Target: YacL family protein from *Pasteurella skyensis*, perhaps one domain of it: MEYQFTRTALGMIAKCSMEHEAFAYWINNELEGTSDLTLILNKVAECKKVYPSPFEWSLKGKEYSLYIENDEVTVKANNLAATNIEKEQLEEGFDFYTQESFAICGIDDFEQFLLAYQSF

Starting design, a nanobody, numbered sequentially along the chain: QVQLVESVGGLVQPGDSLRLSCAASGPGFHAYSFAWFRQVPGKEREFVSHIDIFDIINYADSVEGRFTISRDSAKRTVYLQMNTLAPEDTAAYYCAALLGNSRDYTLPSAYSSWGQGTLVTVSS

Modelled complex:
């Protein structure tokens, strides 16, 4: 998982590689303040502590939801309106929905992403 | 990849109802589209129904109004409720999954994960 942070006049912007773009959309739009970040990091630590025992936790956002399941993390758009899917429906031969609709990464990559966000 | 296991099918009479389930194991359930296909021996797999990652649903014309696809994220299970069954619904039914969405959701080739299939027989 590759990512980059930039400070702007309007705040911090995350960008992720093509396969993980939805993580950038989630963190830019759903994470509000340090209390949300602390909660999620505590859940990541809890998940890693009990592994390989089953662990499930989720956090529903306004437009994107986060799912922690065992050693994998998923971010998914809550509905079609949260993405640019309608712009891509007219094109043939490719599934453009995947990049904007969801992303999956390992729990360790997700933790590193959050820690990098926190320390930036 | 998600792994799929269909429930036991059955032998029913015309007009009966039957509910199939498809248990999905593995991470990422919320990011999969799911479909049901069916196959009569000697014929190609036929599209039955599809539910995408946003719960947008599509049916084949032959089953619309009689069949209902749904999913239960808590149980990680996809269902096919089959009502008003007729002899022409006799087939092996397959659950299929694809990561994300696809325009080609009616084509078997769009799907990367498949159940083993379950037989539904509607007596004539």
């Amino acid at each position: 998982m590759e990512y980059q942070f930039t400070r702007t006049a309007l705040g911090m912007i995350a960008k992720c590689s093509m396969e993980h773009e939805a993580f950038a959309y989630w963190i830019n739009n759903e994470l509000e303040g340090t209390s949300d970040l602390t909660l999620i990091l505590n859940k990541v630590a809890e998940c890693k502590k009990v592994y390989p025992s089953p662990f499930e936790w989720s956090l529903k956002g306004k437009e994107y939801s986060l799912y922690i399941e065992n050693d994998e993390v998923t971010v998914k758009a809550n509905n079609l309106a949260a993405t640019n899917i309608e712009k891509e429906q007219l094109e043939e031969g490719f599934d453009f929905y995947t990049q904007e609709s969801f992303a999956i990464c390992g729990i360790d990559d997700f933790e590193q992403f959050l820690l990098a966000y926190q320390s930036f | 990849q998600v792994q799929l296991v269909e429930s036991v099918g059955g032998l029913v009479q015309p007009g009966d109802s039957l509910r199939l389930s498809c248990a999905a194991s593995g991470p990422g359930f919320h990011a999969y589209s799911f479909a049901w296909f069916r196959q009569v021996p000697g014929k190609e797999r036929e599209f039955v129904s599809h539910i995408d990652i946003f719960d947008i649903i599509n049916y084949a014309d032959s089953v619309e109004g009689r069949f209902t696809i749904s999913r239960d994220s808590a149980k990680r299970t996809v269902y096919l409720q089959m009502n008003t069954l007729a002899p022409e619904d006799t087939a092996a039914y397959y659950c299929a999954a694809l990561l994300g969405n696809s325009r080609d959701y009616t084509l078997p080739s769009a799907y990367s994960s498949w159940g083993q299939g379950t037989l539904v027989t509607v007596s004539s």

Every structure and every effect on binding described here is the output of a structure prediction model; none of it has been measured in a laboratory.

### Gly100 to serine

What happens if the glycine in the middle of the binder's CDR3 gains a small polar side chain, Gly100Ser? The mutant ranks worse than the starting design, which remains the working design. Before the mutation, Gly100 makes only slight contact with the target's Phe102. Afterwards the model settles on no reliable placement for Ser100, so there are no new contacts to read. Serine is larger than glycine and may crowd a tight spot, but the contacts themselves don't explain the result.

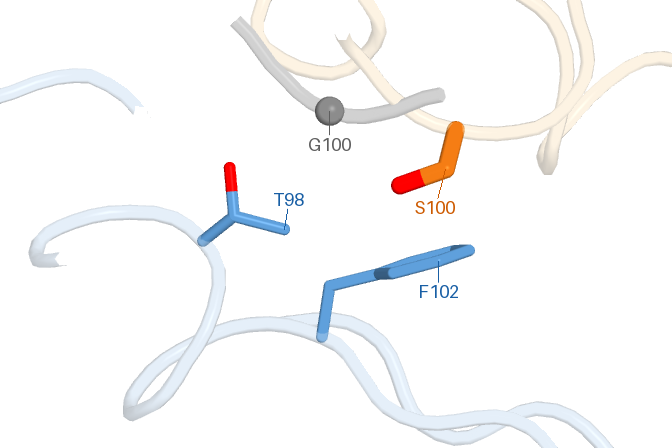
Gly100Ser beside the target's Thr98 and Phe102, with the old side chain in gray, the new one in orange and the target's residues in blue. The close-ups each come from a single predicted structure, whose polar contacts are dashed; the text goes by what most predictions agree on, which may be fewer bonds.

### Gly100 and Ser102 together

Suppose CDR3 takes a negative charge and a greasy side chain at once, Gly100Glu with Ser102Leu. How does this mutant do? It ranks worse, and the working design is still the starting one. Ser102 begins with a hydrogen bond to the target's Asp95, while Gly100 only grazes Phe102. Neither replacement is placed with confidence. Leucine's side chain cannot hydrogen-bond to Asp95, and glutamate brings a negative charge into a region that already holds one, so both changes are plausible culprits. The pair was tested together, and the blame can't be divided.

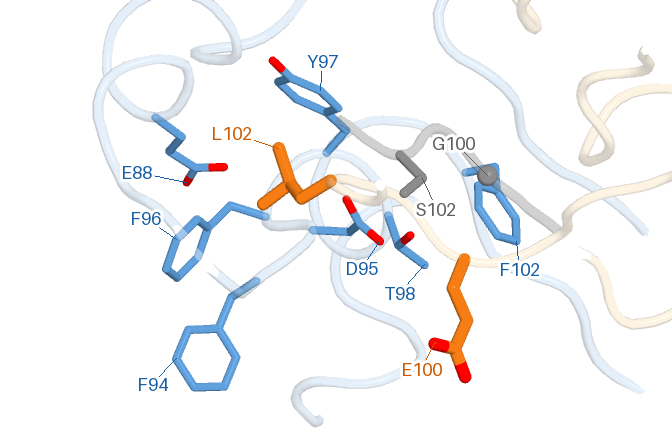
Gly100Glu and Ser102Leu, laid onto the earlier design's pose, near the target's Glu88, Phe94, Asp95 and Phe102.

### Pro27 and His30 together

Can CDR1 hold the target better with bulkier hydrophobic groups, Pro27Leu and His30Trp? Computed binding goes down, and neither mutation is kept. In the working design, Pro27 rests against the target's Glu72, and His30 lies against Tyr67 and Lys76. The model gives no trustworthy position for Leu27 or Trp30. One possible reason is size: tryptophan is much larger than histidine and may not fit the same space. Since proline changes too, that remains a guess about the pair.

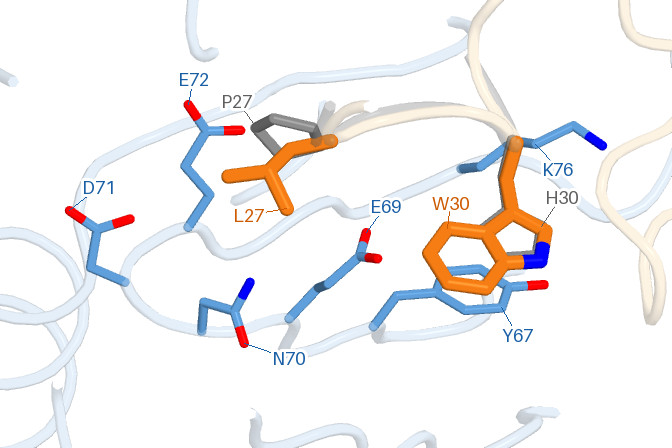
Pro27Leu and His30Trp near the target's Tyr67, Glu69, Glu72 and Lys76.

### Phe54 and Arg103 together

What if one mutant trims an aromatic in CDR2 and removes a positive charge from CDR3, Phe54Val with Arg103Tyr? It is predicted to impair binding, so the starting design stays in place. Phe54 packs against the target's Ala77, Asn79 and Leu80, and the backbone of Arg103 hydrogen-bonds to Asp95. With both mutations, neither residue has a dependable pose. Valine offers less surface than phenylalanine, and tyrosine lacks arginine's charge beside an acidic residue. Either loss could matter, and this mutant cannot say which does.

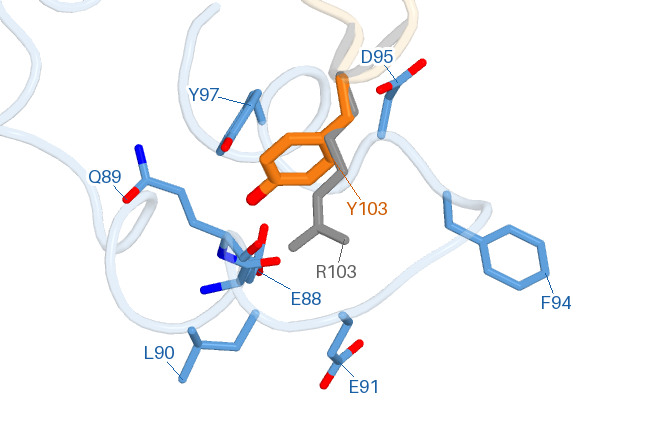
Arg103Tyr, laid onto the earlier design's pose, near the target's Glu91, Phe94 and Asp95.

### Gly26 and Ala31 together

Now CDR1 gains a long positive side chain and a small hydroxyl, Gly26Arg with Ala31Ser. Does it help? This mutant ranks far better, and both mutations carry forward into a new working design. Gly26 had no lasting contact with the target; Arg26 hydrogen-bonds to the backbone of Pro52 and lies against Pro54. Ala31 touched only Phe102; Ser31 keeps that contact and adds a hydrogen bond to Glu72.

The whole pose also shifts. The backbones of Pro27, Phe29 and His30 gain hydrogen bonds to the target, to Asn70 for the first and Glu69 for the other two, while His30 loses its packing on Lys76 and Phe54 its packing on Ala77 and Asn79. The added polar contacts probably contribute, but the gain belongs to the pair.

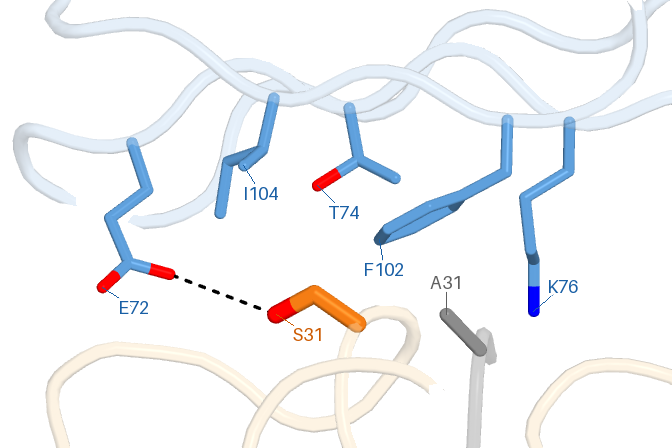
Ala31Ser near the target's Glu72, Thr74 and Phe102.

### Ile53 to valine

How much does the working design depend on the exact size of the hydrophobic residue at position 53 in CDR2? Ile53Val barely moves the prediction: the mutant ranks about level, and isoleucine stays. Both residues make a backbone hydrogen bond to the target's Lys76 and pack on Phe102. Nearby, Phe54 gains contact with Phe102 and Leu99 with Ile104, while Ser31 loses its packing on Phe102. Valine is only slightly smaller than isoleucine and just as greasy, which fits so small an effect.

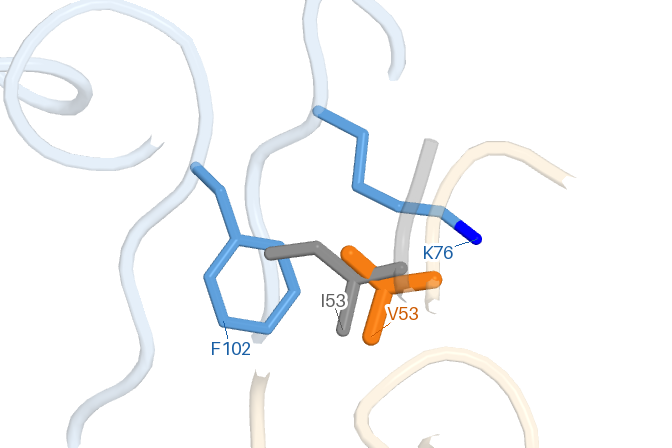
Ile53Val near the target's Lys76 and Phe102.

### Ile53 to phenylalanine

If a smaller residue is tolerated there, is a larger, aromatic one? Ile53Phe ranks far worse, and the working design keeps Ile53. The isoleucine's backbone bond to Lys76 and its packing on Phe102 are the contacts at stake, and the model finds no confident arrangement for Phe53. The likely problem is bulk, since valine is just as hydrophobic as a neighbor for Phe102 and costs almost nothing.

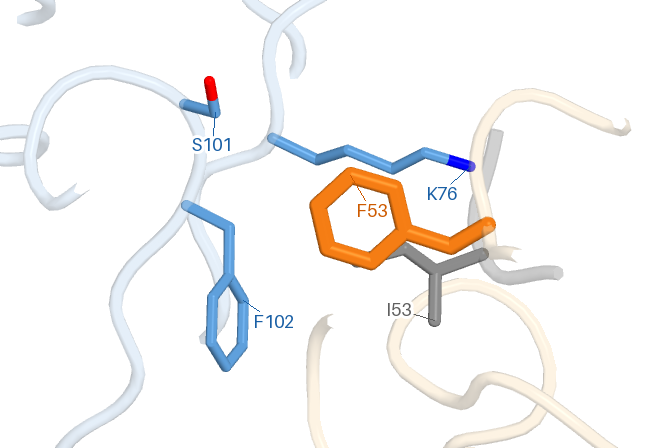
Ile53Phe near the target's Lys76, Ser101 and Phe102.

### Ile56 to tryptophan

Does a much larger aromatic side chain pay off further along CDR2, in Ile56Trp? Computed binding stays roughly where it was, and Ile56 is retained. Isoleucine packs on the target's Leu90; tryptophan keeps that contact and reaches Lys87 as well. Meanwhile, the binder's Phe54 loses its contact with Tyr97. A contact gained and another lost may roughly cancel, which would suit a position with room for a large side chain but little to gain from one.

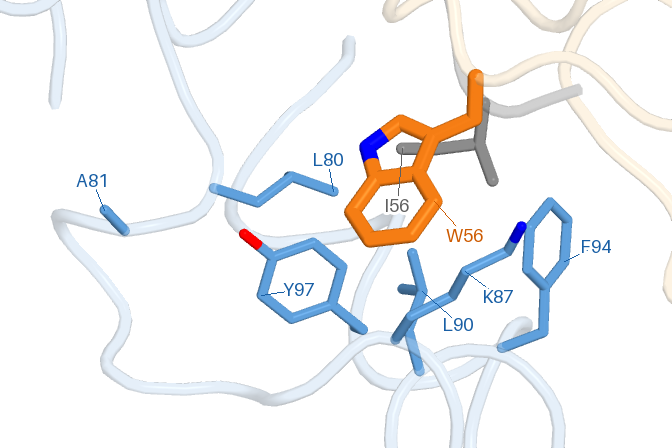
Ile56Trp near the target's Lys87, Leu90 and Tyr97.

### Asp52 to isoleucine

Asp52 in CDR2 hardly meets the target, with only a light brush against Tyr97. Is it therefore free to become greasy, as in Asp52Ile? No: the mutant ranks far worse, and the aspartate stays. The model offers no reliable pose for Ile52. So slight a contact cannot account for so large a drop. The mutation does replace a charged side chain with a hydrophobic one, and that aspartate may matter within the binder itself, though the contacts don't show it.

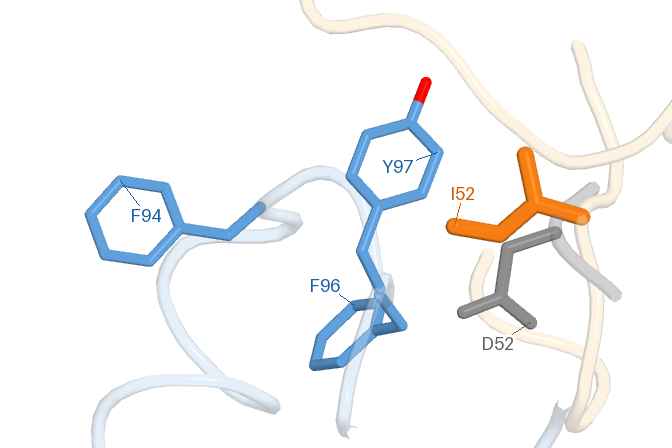
Asp52Ile near the target's Phe94, Phe96 and Tyr97.

### Leu99 to isoleucine

Can rearranging the same number of carbon atoms change anything? Leu99Ile in CDR3 tests this, and computed binding goes up. The mutation joins the working design. Leu99 only skims the target's Ile104, whereas Ile99 packs properly against it. The two side chains are equally hydrophobic but differently branched, so a better match of shape is the natural inference.

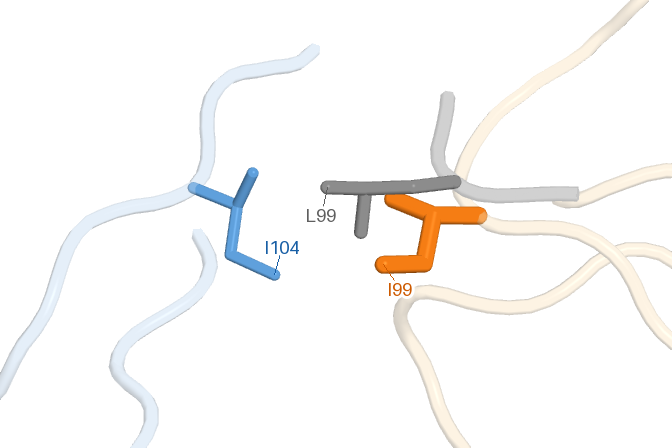
Leu99Ile beside the target's Ile104.

### Tyr32 to leucine

What does Tyr32 in CDR1 contribute, if leucine can take its place? Apparently little: Tyr32Leu ranks about the same, and the tyrosine remains. It has only a faint contact with the target's Glu72, and Leu32 has no steady contact at all. Leucine offers nothing to an acidic neighbor, but there was little interaction to lose.

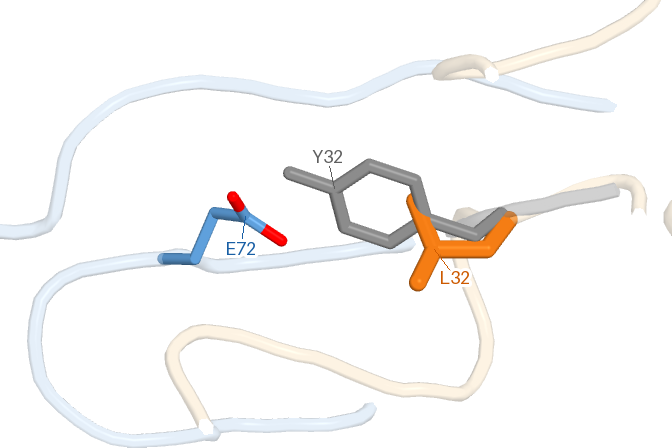
Tyr32Leu beside the target's Glu72.

### Tyr32 to arginine

And if the same position carries a positive charge instead, Tyr32Arg? This time the mutant ranks better, and Arg32 enters the working design. Where tyrosine barely met Glu72, arginine forms a salt bridge with it. There is a price: His30 loses a hydrogen bond to Glu69, and Ser31 loses the one to Glu72. Opposite charges attract, and leucine at this position brought no such gain, so the new charge pairing is the likeliest reason.

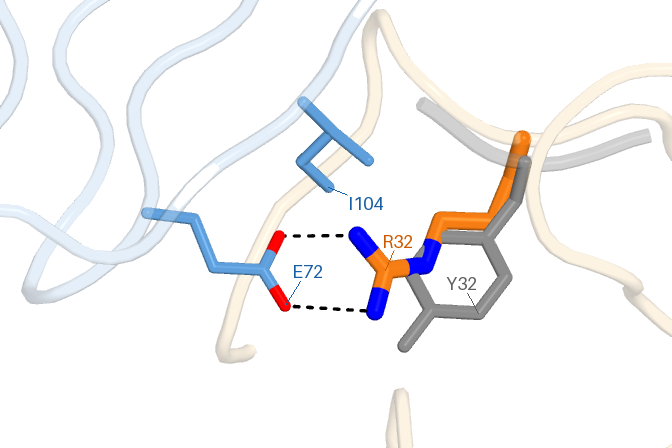
Tyr32Arg near the target's Glu72 and Ile104.

### Ile53 to leucine

Back at position 53, does a differently branched side chain of the same size serve as well, in Ile53Leu? It ranks about the same, and isoleucine stays. The backbone hydrogen bond to the target's Lys76 and the packing on Phe102 both persist, and elsewhere Arg26 regains contact with Pro54. Like valine, leucine is aliphatic and no larger than isoleucine, which seems to be enough here.

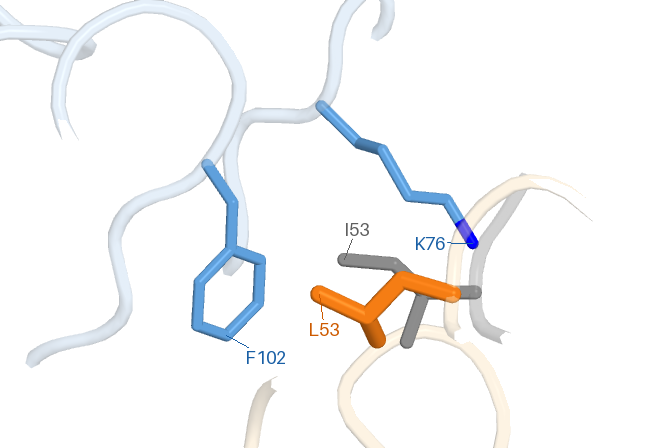
Ile53Leu near the target's Lys76 and Phe102.

### Arg103 to lysine

Does Arg103 need to be arginine, or will any positive charge do? Arg103Lys leaves predicted binding about level, so the arginine is kept. Arg103 hydrogen-bonds to the backbone of the target's Glu91, packs on Phe94 and forms a salt bridge with Asp95. Lys103 keeps the first two and touches the side of Glu91, but its salt bridge to Asp95 is gone. Lysine's retained charge and length may be what preserve the ranking.

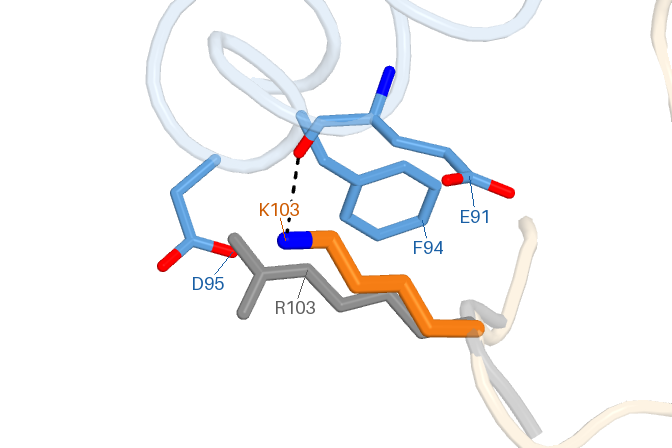
Arg103Lys near the target's Glu91, Phe94 and Asp95.

### Phe54 to glutamate

Phe54 now packs on the target's Lys76, Leu80 and Ser101. Could a negative charge, Phe54Glu, do better beside that lysine? It ranks far worse, and Phe54 stays. Glu54 still touches Leu80 and hydrogen-bonds to the backbone of Ala81, but it loses Lys76 and Ser101 and forms no salt bridge. The pose shifts as well: His30 gains a hydrogen bond to Glu69, and Arg103 loses its packing on Phe94. Trading a broad aromatic surface for a charged chain probably costs more than the new bond returns.

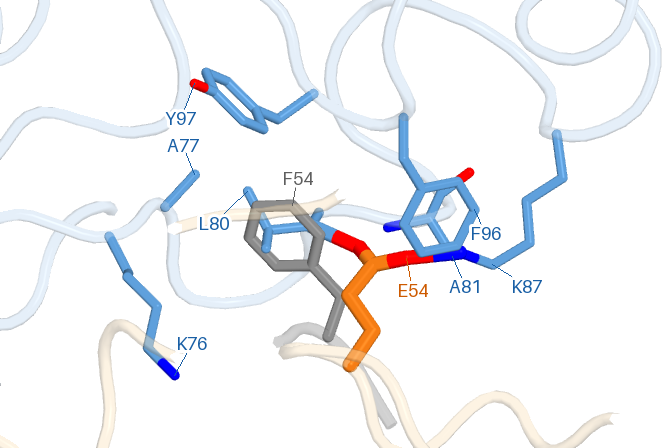
Phe54Glu near the target's Lys76, Leu80 and Ala81.

### The design that results

Which design ranks best overall? It is the one carrying Gly26Arg, Ala31Ser, Leu99Ile and Tyr32Arg, and it is predicted to bind far better than the start. Final sequence: QVQLVESVGGLVQPGDSLRLSCAASRPGFHSRSFAWFRQVPGKEREFVSHIDIFDIINYADSVEGRFTISRDSAKRTVYLQMNTLAPEDTAAYYCAALIGNSRDYTLPSAYSSWGQGTLVTVSS

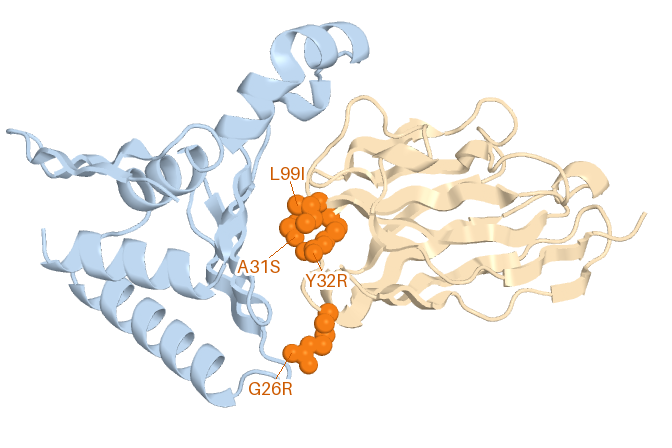
The whole final complex, with the target in pale blue, the binder in pale orange and the side chains that differ from the start as orange spheres.

### What this target wants from a binder

Where does the predicted interface get its hold? Much of it is charge. The target presents Glu56, Glu69, Glu72 and Asp95, and the binder answers with Arg76, Arg32 and Arg103. The predictions favor arginine at position 32, where leucine adds nothing, and a long positive side chain at 103, where lysine serves about as well. Arg26 and Ser31 come as a successful pair, their separate shares unknown.

The rest is hydrophobic fit. Position 53 suits a modest aliphatic residue against Phe102: isoleucine, valine and leucine rank alike, while phenylalanine is heavily penalized. Position 99 favors isoleucine against Ile104. Position 54 favors its phenylalanine over glutamate, and 56 accepts isoleucine or tryptophan.

What should be avoided? The predictions advise against a negative charge at 54, an aromatic at 53, isoleucine in place of Asp52, and serine in place of Gly100. They also disfavor changing Pro27 and His30 together to leucine and tryptophan, though which of the two does the harm stays open.